# Mutating a nanobody against an Alteromonadaceae monooxygenase

The surface this nanobody covers on the antibiotic biosynthesis monooxygenase from Alteromonadaceae has two parts: a stretch of helix and loop rich in charged and polar side chains, and beside it a largely nonpolar strand preceded by two prolines. CDR1, CDR2 and part of the framework face the helices, while CDR3 reaches across to the strand.

Target sequence: MVTEMARLVVSPENKIRFEKAVSLAVEHFKQAEGCHSFALDAVIENEGEYVLLVRWDSVEAHMETFRQSEGFAAWRSLVSEFFIAPPAVVHTRTVIDGF

Starting nanobody: DVQLVESGGGLVQAGGSLRLSCAASGFTSSDYESYWGRQAPGKGREWVSGISGSGKRTAYASSVKGRFTISRDNAKNTLYLQMNNLKPEDTALYYCAKEQIRRIGGWYWLYGLYWGQGTQVTVSS

Predicted structure:
């Protein structure tokens, strides 16, 4: 079980349109093989910046299986127009579950 | 300097086969995700098939599953689509695409999608 952590940057004037587009994409992630949760956080310190948090079975479930699916094509078509910087992605696992 | 060039399209009878090729140049890594899409007249672009950078995972749209096969030859930097049992509804401009993914500072940076000009496939009944 890993967490995709993706930093997404859009123009501040497009925040509402972007968030609506992301909400339309939720079902595609819910249907995706190996996907367990989906959340979009707005970065408080930087308007127009977001962190996408998605739990996957593995890095391969995200970076190979999902990215080669109709669900990913739908995600890209919904949101890619909004990005003003390349999305940046890492994957994490919990090593301390403190509370 | 990134270029994608499709070839292998043409006119074919229903039930026939074609093999499309996509030659890529100017890419600096085999980490690029690759896929085939198509666009029929008056319609939006449709994802057809995708293949991972390693070639180990493939996926297909339900409309082509069992009839089309995607493959890649990383030594030749070439993407292929074998299309069998073609139907009139497969008539479209077929294009290949690659997403540039770069590893910088331990992060994956997703620089965007590069598309070829396409090759026309026309299936007559």
């Amino acid at each position: 079980m890993v967490t995709e952590m993706a930093r997404l940057v859009v123009s501040p004037e497009n925040k509402i349109r972007f968030e609506k587009a992301v909400s339309l994409a939720v079902e595609h992630f819910k249907q995706a093989e190996g996907c367990h949760s989906f959340a979009l956080d707005a970065v408080i310190e930087n308007e127009g910046e977001y962190v996408l948090l998605v739990r996957w079975d593995s890095v391969e479930a995200h970076m190979e299986t999902f990215r080669q699916s109709e669900g990913f094509a739908a995600w890209r078509s919904l949101v890619s127009e909004f990005f003003i910087a390349p999305p940046a992605v890492v994957h994490t696992r919990t090593v301390i579950d403190g509370f | 300097d990134v270029q994608l060039v499709e070839s292998g399209g043409g006119l074919v009878q229903a039930g026939g086969s074609l093999r499309l090729s996509c030659a890529a140049s100017g890419f600096t890594s085999s980490d690029y995700e690759s896929y085939w899409g198509r666009q029929a007249p008056g319609k939006g672009r449709e994802w057809v098939s995708g293949i991972s950078g390693s070639g180990k995972r493939t996926a297909y749209a339900s409309s082509v599953k069992g009839r089309f096969t995607i493959s890649r030859d990383n030594a030749k930097n070439t993407l292929y689509l074998q299309m069998n049992n073609l139907k009139p509804e497969d008539t479209a401009l077929y294009y290949c695409a690659k997403e540039q993914i770069r590893r910088i500072g331990g992060w994956y940076w997703l620089y965007g999608l590069y598309w070829g000009q396409g090759t026309q496939v026309t299936v007559s009944s």

Nothing here is measured; structures and binding outcomes are all computed predictions. Each variant is built on the incumbent, the best design so far, and compared with it. Mutations are always in the nanobody, and numbering is sequential along each chain rather than by an antibody scheme.

## W107L

Trp107 in CDR3 lies across the target's Met5, Ala88, Val89 and Val90. With leucine in its place, the nanobody is less likely to bind, by the model. The variant cannot be placed reliably, so there are no new contacts to read, but leucine probably covers too little of this nonpolar patch.

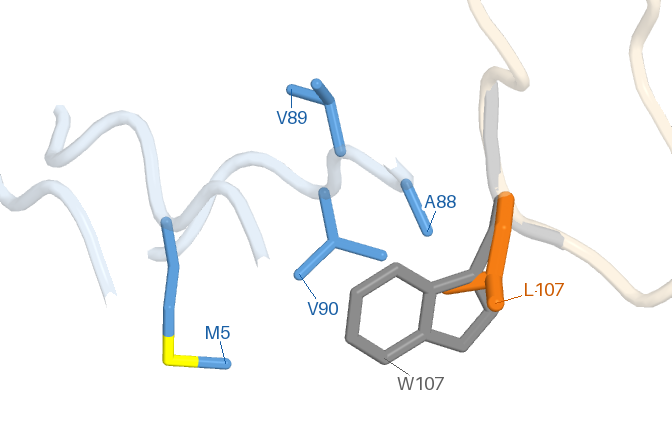
W107L beside target Met5, Ala88, Val89 and Val90, with the old side chain gray, the new one orange and target residues blue. Throughout, dashed lines are the polar contacts of just the one model drawn; the description keeps to bonds found in a majority of the models.

## Y108H

Next along CDR3, Tyr108 touches target Met63, Val89 and His91, and its backbone hydrogen-bonds to that of Val89. Histidine here is inferior by the score. The predicted pose is uncertain; a smaller, more polar ring may be a poor partner for methionine and valine.

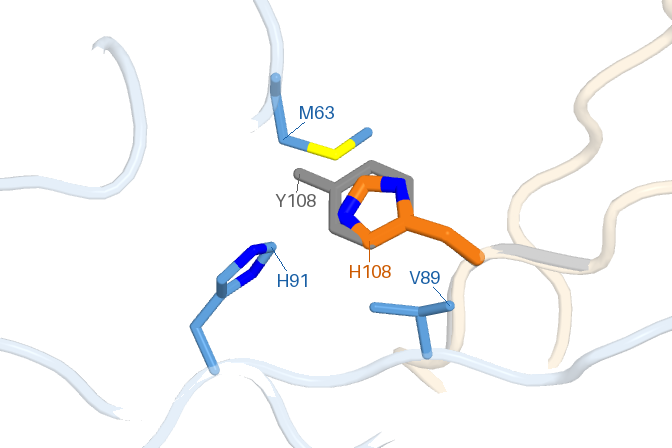
Y108H with target Met63, Val89 and His91.

## Y108V

Valine now replaces the same tyrosine against target Met63, Val89 and His91. The model finds this variant far less likely to bind, and gives it no dependable pose. Valine is hydrophobic, but perhaps too short to fill the space toward Met63.

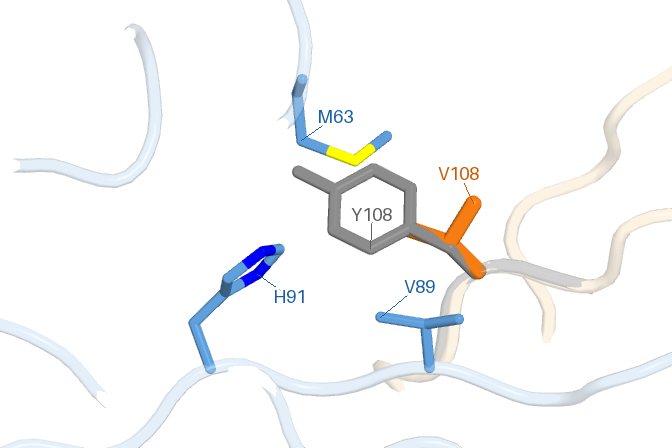
Y108V with target Met63, Val89 and His91.

## G50N

Gly50 in CDR2 only grazes target Gln68. Giving it an asparagine side chain makes the design inferior by the score. No trustworthy complex emerges, though a lack of room so close to the target loop would be a reasonable explanation.

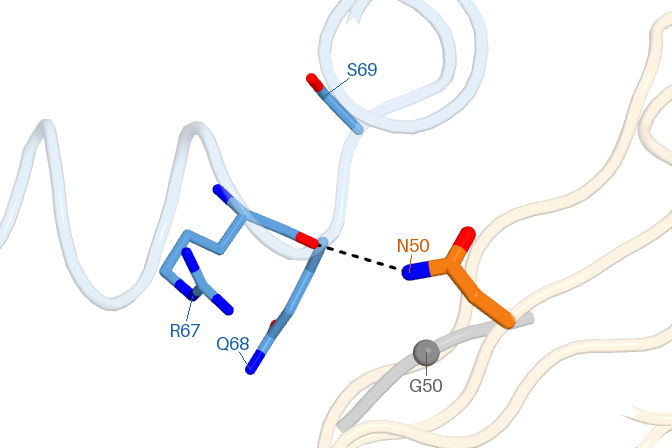
G50N near target Arg67, Gln68 and Ser69.

## Y35Q and W107P

Two aromatics change together: Tyr35 of CDR1, which brushes target Gln68, and Trp107, on the patch around target Met5 and Val90. Binding is far less likely, by the model, and the pose is unresolved. Proline removes the broad ring and may distort CDR3, but its effect cannot be separated from that of Y35Q.

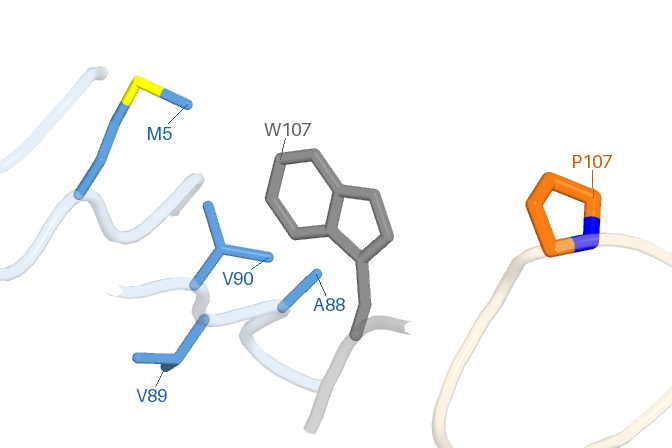
W107P laid onto the incumbent's pose, with target Met5, Ala88, Val89 and Val90.

## L110D

Leu110 in CDR3 rests against target Pro87 and Val89, with a main-chain hydrogen bond to Pro87. The aspartate variant is superior by the score and becomes the incumbent.

Asp110 gives up Val89, keeps its hold on Pro87 and forms a salt bridge with target Arg67. Elsewhere, the nanobody's Glu33 settles against target Gln68. Position 110 lies where the nonpolar strand meets the charged helix, and pairing with the arginine seems worth more than the lost packing.

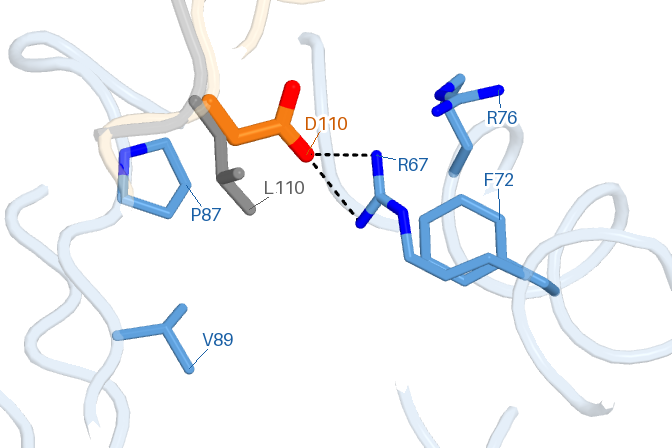
L110D among target Arg67, Phe72, Arg76, Pro87 and Val89.

## D110W

Tryptophan replaces the new aspartate, which links target Arg67 and Pro87. By the model, this design is less likely to bind. Trp110 retains the backbone bond and spreads over target Met63, Arg67, Phe72, Pro87 and Val89, yet the wider contact apparently does not repay the loss of the charge pair.

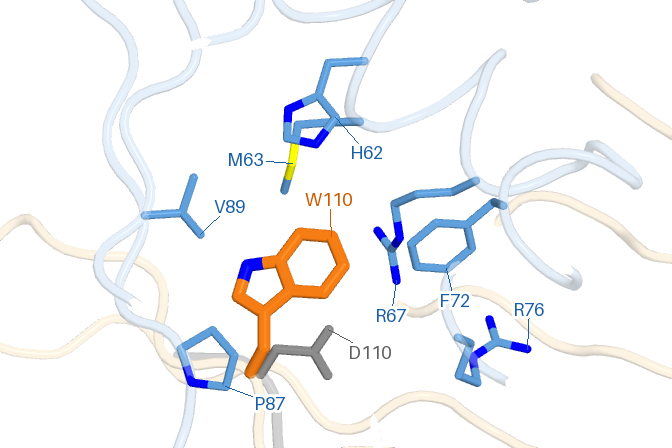
D110W among target Met63, Arg67, Phe72, Pro87 and Val89.

## L113I

Leu113, late in CDR3, leans on target Arg76. Its isomer isoleucine is far inferior by the score. Ile113 still touches Arg76, while the nanobody's Tyr35 loses a hydrogen bond to the backbone of target Arg67 and its Arg57 gains contact with target Thr65. These shifts do not readily explain so large a drop; branching nearer the backbone may suit the loop badly.

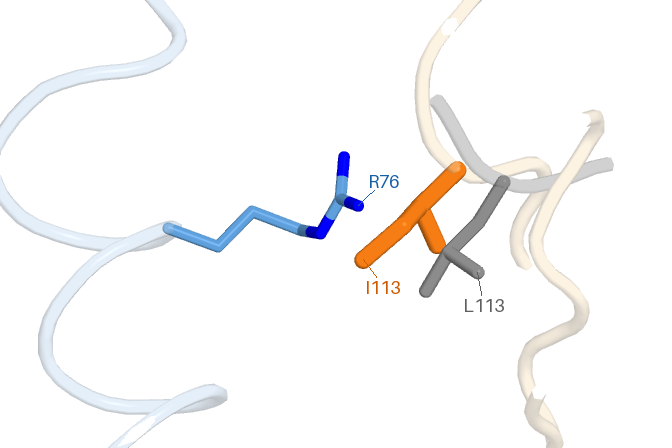
L113I beside target Arg76.

## D110E and Y111F

This pair lengthens the acid facing target Arg67 and removes the hydroxyl from Tyr111, which sits on target Pro86. The result is far less likely to bind, by the model.

Locally things look sound: Glu110 bridges both Arg67 and Arg76 of the target, and Phe111 stays on Pro86. However, nanobody Glu33, Trp107 and Leu113 lose their packing against target Gln68, Met5 and Arg76, respectively. The interface may have shifted, and either mutation could be responsible.

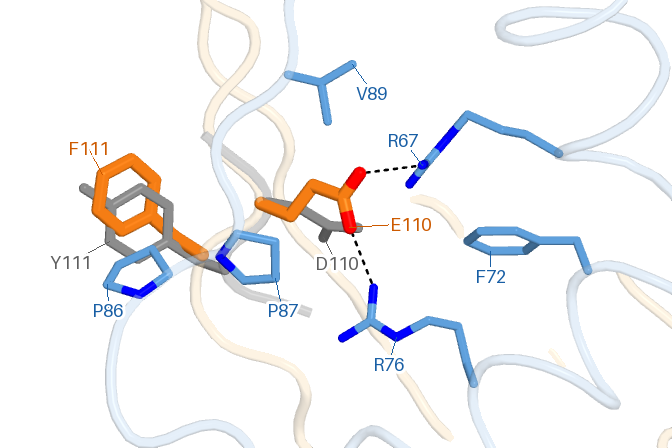
D110E and Y111F with target Arg67, Arg76, Pro86 and Pro87.

## G50F and W107K

Gly50, at the edge of target Gln68, takes a ring, while Trp107, on the target's nonpolar strand, becomes lysine. By the score the combination is far inferior, and it yields no reliable pose. Crowding at 50 and a charge on the hydrophobic patch are both plausible causes.

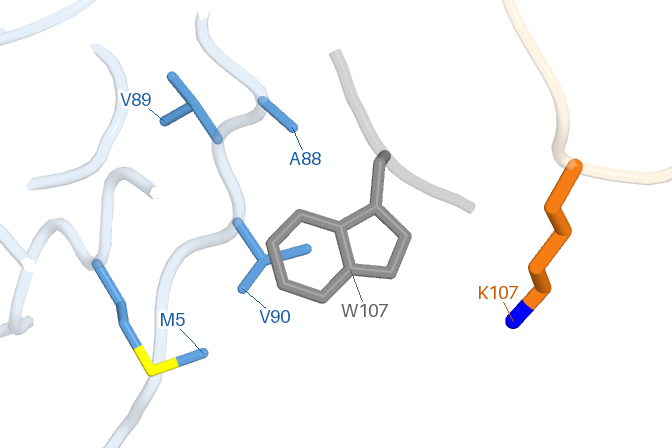
W107K laid onto the incumbent's pose, with target Met5, Ala88, Val89 and Val90.

## E99D

Glu99, at the base of CDR3, makes a salt bridge with target Arg67. Shortening it to aspartate makes the nanobody more likely to bind, by the model, and E99D is carried forward with L110D.

Asp99 hardly reaches Arg67. Nanobody Ser62 gains a backbone hydrogen bond to target Glu70, and nanobody Tyr35 loses its bond to the Arg67 backbone. The contacts offer no clear explanation, although with Asp110 already on that arginine, a long acid here may be redundant.

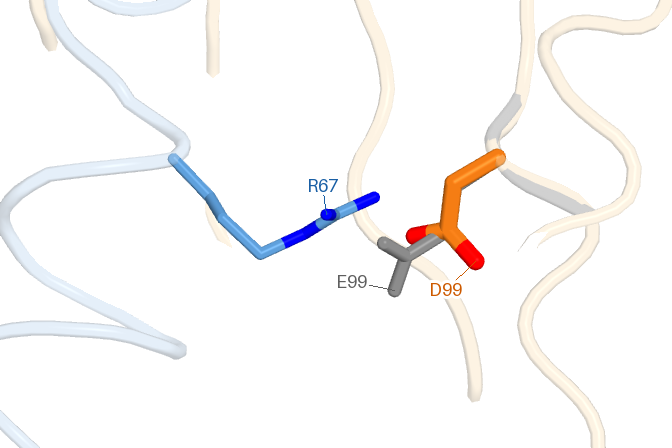
E99D beside target Arg67.

## R57Y

Arg57 in CDR2 lies against target Glu64. Tyrosine leaves the score essentially unchanged, so the incumbent stays. Tyr57 hydrogen-bonds to target Glu60 and touches Glu60, Glu64 and Gln68, but nanobody Ala59 and Ser62 let go of target Gln68 and Glu70. Gains and losses appear to cancel.

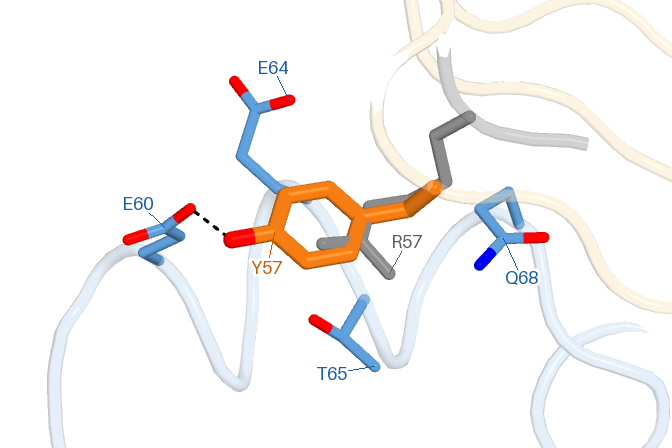
R57Y with target Glu60, Glu64, Thr65 and Gln68.

## Y111V

The Tyr111 ring, resting on target Pro86, is exchanged for valine. The model rates binding as far less likely. Val111 still meets Pro86, and nanobody Tyr35 regains its hydrogen bond as Ser62 loses its own. Aromatic faces stack well on proline, so the quality of this contact may be what suffers.

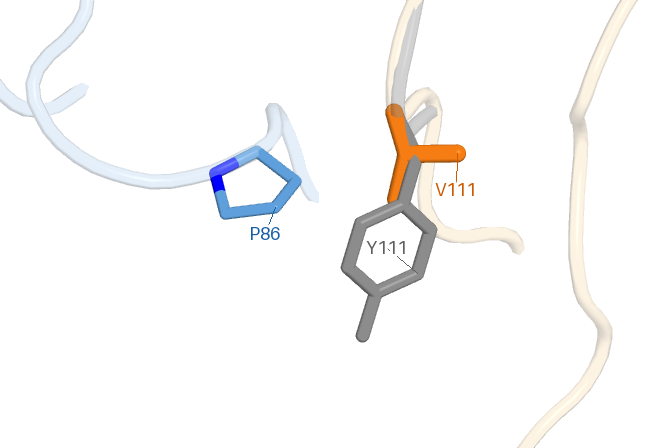
Y111V beside target Pro86.

## E33H and D110A

Glu33 in CDR1, hydrogen-bonded to target Gln68, becomes histidine, and Asp110, paired with target Arg67, becomes alanine. This variant is inferior by the score. His33 bonds to the backbone of target Met63 and contacts Glu64, Arg67 and Gln68, while Ala110 holds only target Pro87. The missing salt bridge is a likely contributor, but the two mutations are not tested apart.

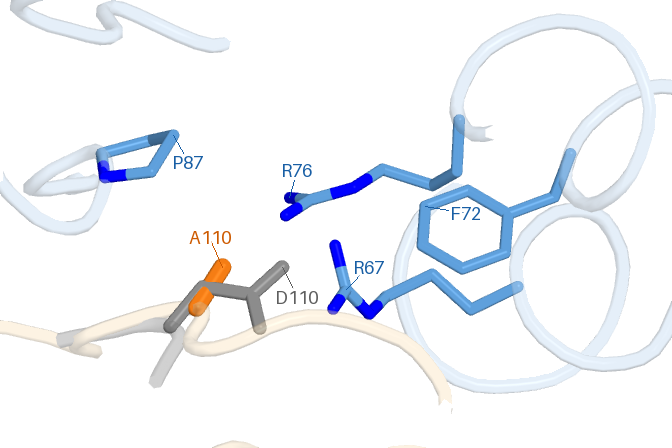
D110A with target Arg67, Phe72, Arg76 and Pro87.

## D110I

Here Asp110 alone changes, putting isoleucine between target Arg67 and Pro87. The nanobody becomes far less likely to bind, by the model. Ile110 keeps the Pro87 contacts, and the nanobody's Glu33 leaves target Gln68 to pair with Arg67. An acid supplied from CDR1 seems to be no substitute for aspartate at 110.

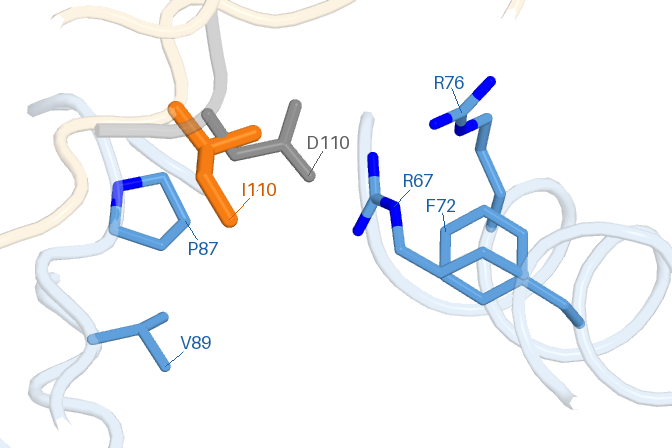
D110I among target Arg67, Phe72, Arg76, Pro87 and Val89.

## E33D and I51T

Both original residues engage target Gln68: Glu33 by packing and a hydrogen bond, and Ile51 of CDR2 through its backbone. The double mutant is superior by the score and takes over as incumbent.

Asp33 only skims target Met63, Arg67 and Gln68, and Thr51 preserves the backbone bond. The gains are nearby: nanobody Tyr35 bonds to the Arg67 backbone, Ser54 bonds to target Glu64, and Arg57 meets target Thr65. Smaller side chains may let both loops sit better on the helix, though neither mutation can be credited alone.

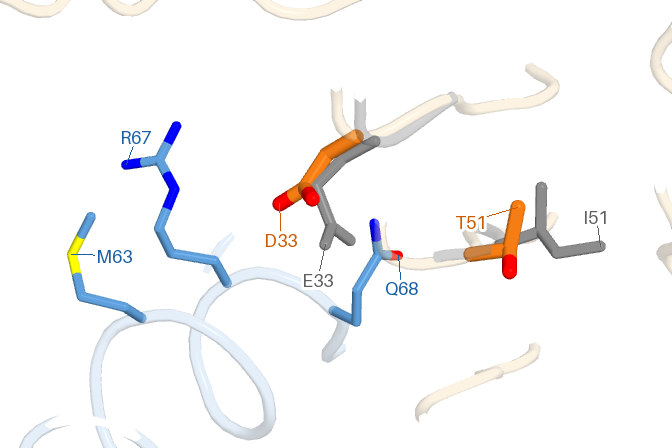
E33D and I51T with target Met63, Arg67 and Gln68.

## D33S

Asp33, in light contact with target Met63, Arg67 and Gln68, is trimmed to serine. By the model, that makes binding less likely. Ser33 just reaches Gln68, and nanobody Ser54 loses its bond to target Glu64. New salt bridges, from nanobody Asp99 to target Arg67 and Arg76 and from Asp110 to Arg76, do not compensate. Negative charge at 33 may help even without close contact.

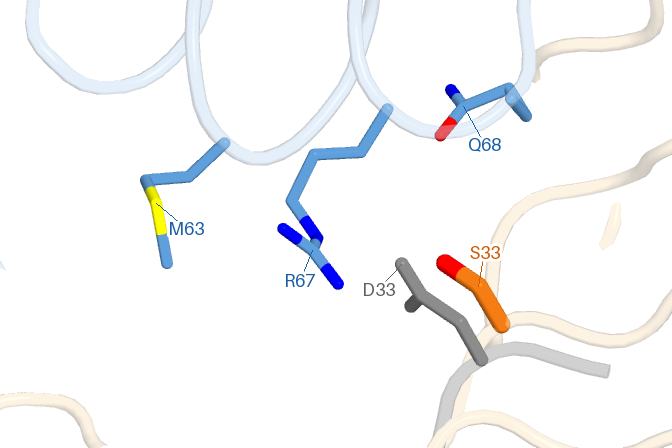
D33S with target Met63, Arg67 and Gln68.

## Y108I

In the incumbent, Tyr108 touches target Met63 and His91 and pairs its backbone with Val89. Isoleucine proves superior by the score and is kept.

Ile108 retains the backbone bond and packs against Met63 and Val89. Farther off, nanobody Asp33 and Lys56 form salt bridges with target Arg67 and Glu60. Isoleucine is less polar than histidine and longer than valine, which may explain why it fares differently, although those two were tried on the starting design and the background could matter too.

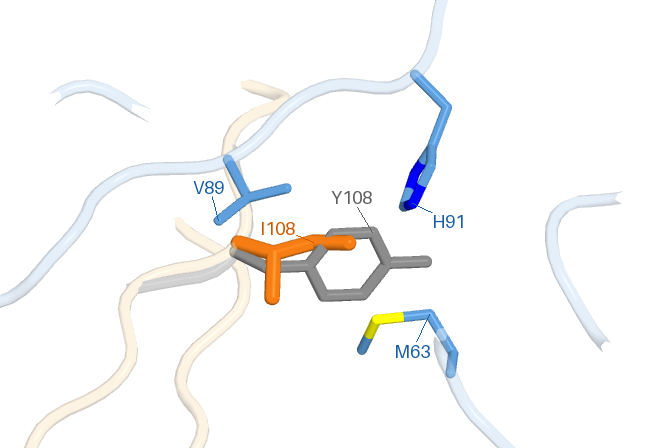
Y108I with target Met63, Val89 and His91.

## E33D, I51T, E99D, Y108I and L110D together

The best design overall carries these five mutations. By the model it is far more likely to bind than the starting nanobody, and its interface is predicted with confidence.

Final sequence: DVQLVESGGGLVQAGGSLRLSCAASGFTSSDYDSYWGRQAPGKGREWVSGTSGSGKRTAYASSVKGRFTISRDNAKNTLYLQMNNLKPEDTALYYCAKDQIRRIGGWIWDYGLYWGQGTQVTVSS

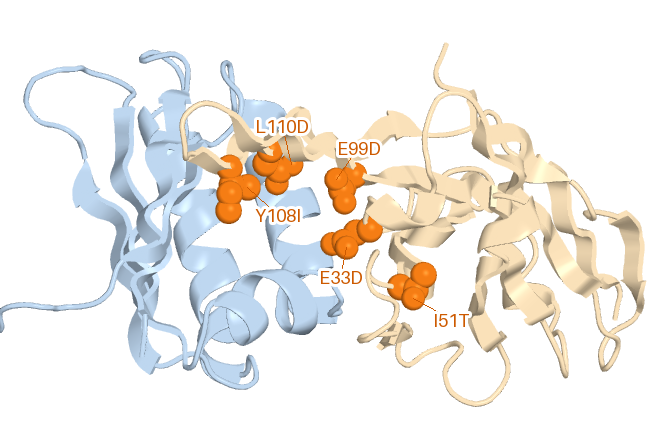
The final complex, with the target pale blue, the nanobody pale orange and the side chains that differ from the start as orange spheres.

## What the target wants from a binder

Along the target's strand, the predictions favor a CDR3 that pairs its backbone with Pro87 and Val89 and covers the nonpolar surface. That means a broad tryptophan at 107, a hydrophobic residue of sufficient reach at 108, with isoleucine preferred in the final background, and tyrosine at 111 on target Pro86. Leucine at 113 is favored against target Arg76.

On the helical side, they favor short acids around target Arg67. Aspartate at 110 has the clearest support, followed by aspartate at 99 and, alongside Thr51, at 33. Framework Trp47 covers target Ser69, Glu70 and Ala73 but is never varied, and position 57 accepts arginine or tyrosine about equally.

The predictions argue against enlarging Gly50, shrinking the aromatics at 107 and 111, putting isoleucine at 113, or trading Asp110 for a hydrophobic residue, even one that touches more of the target.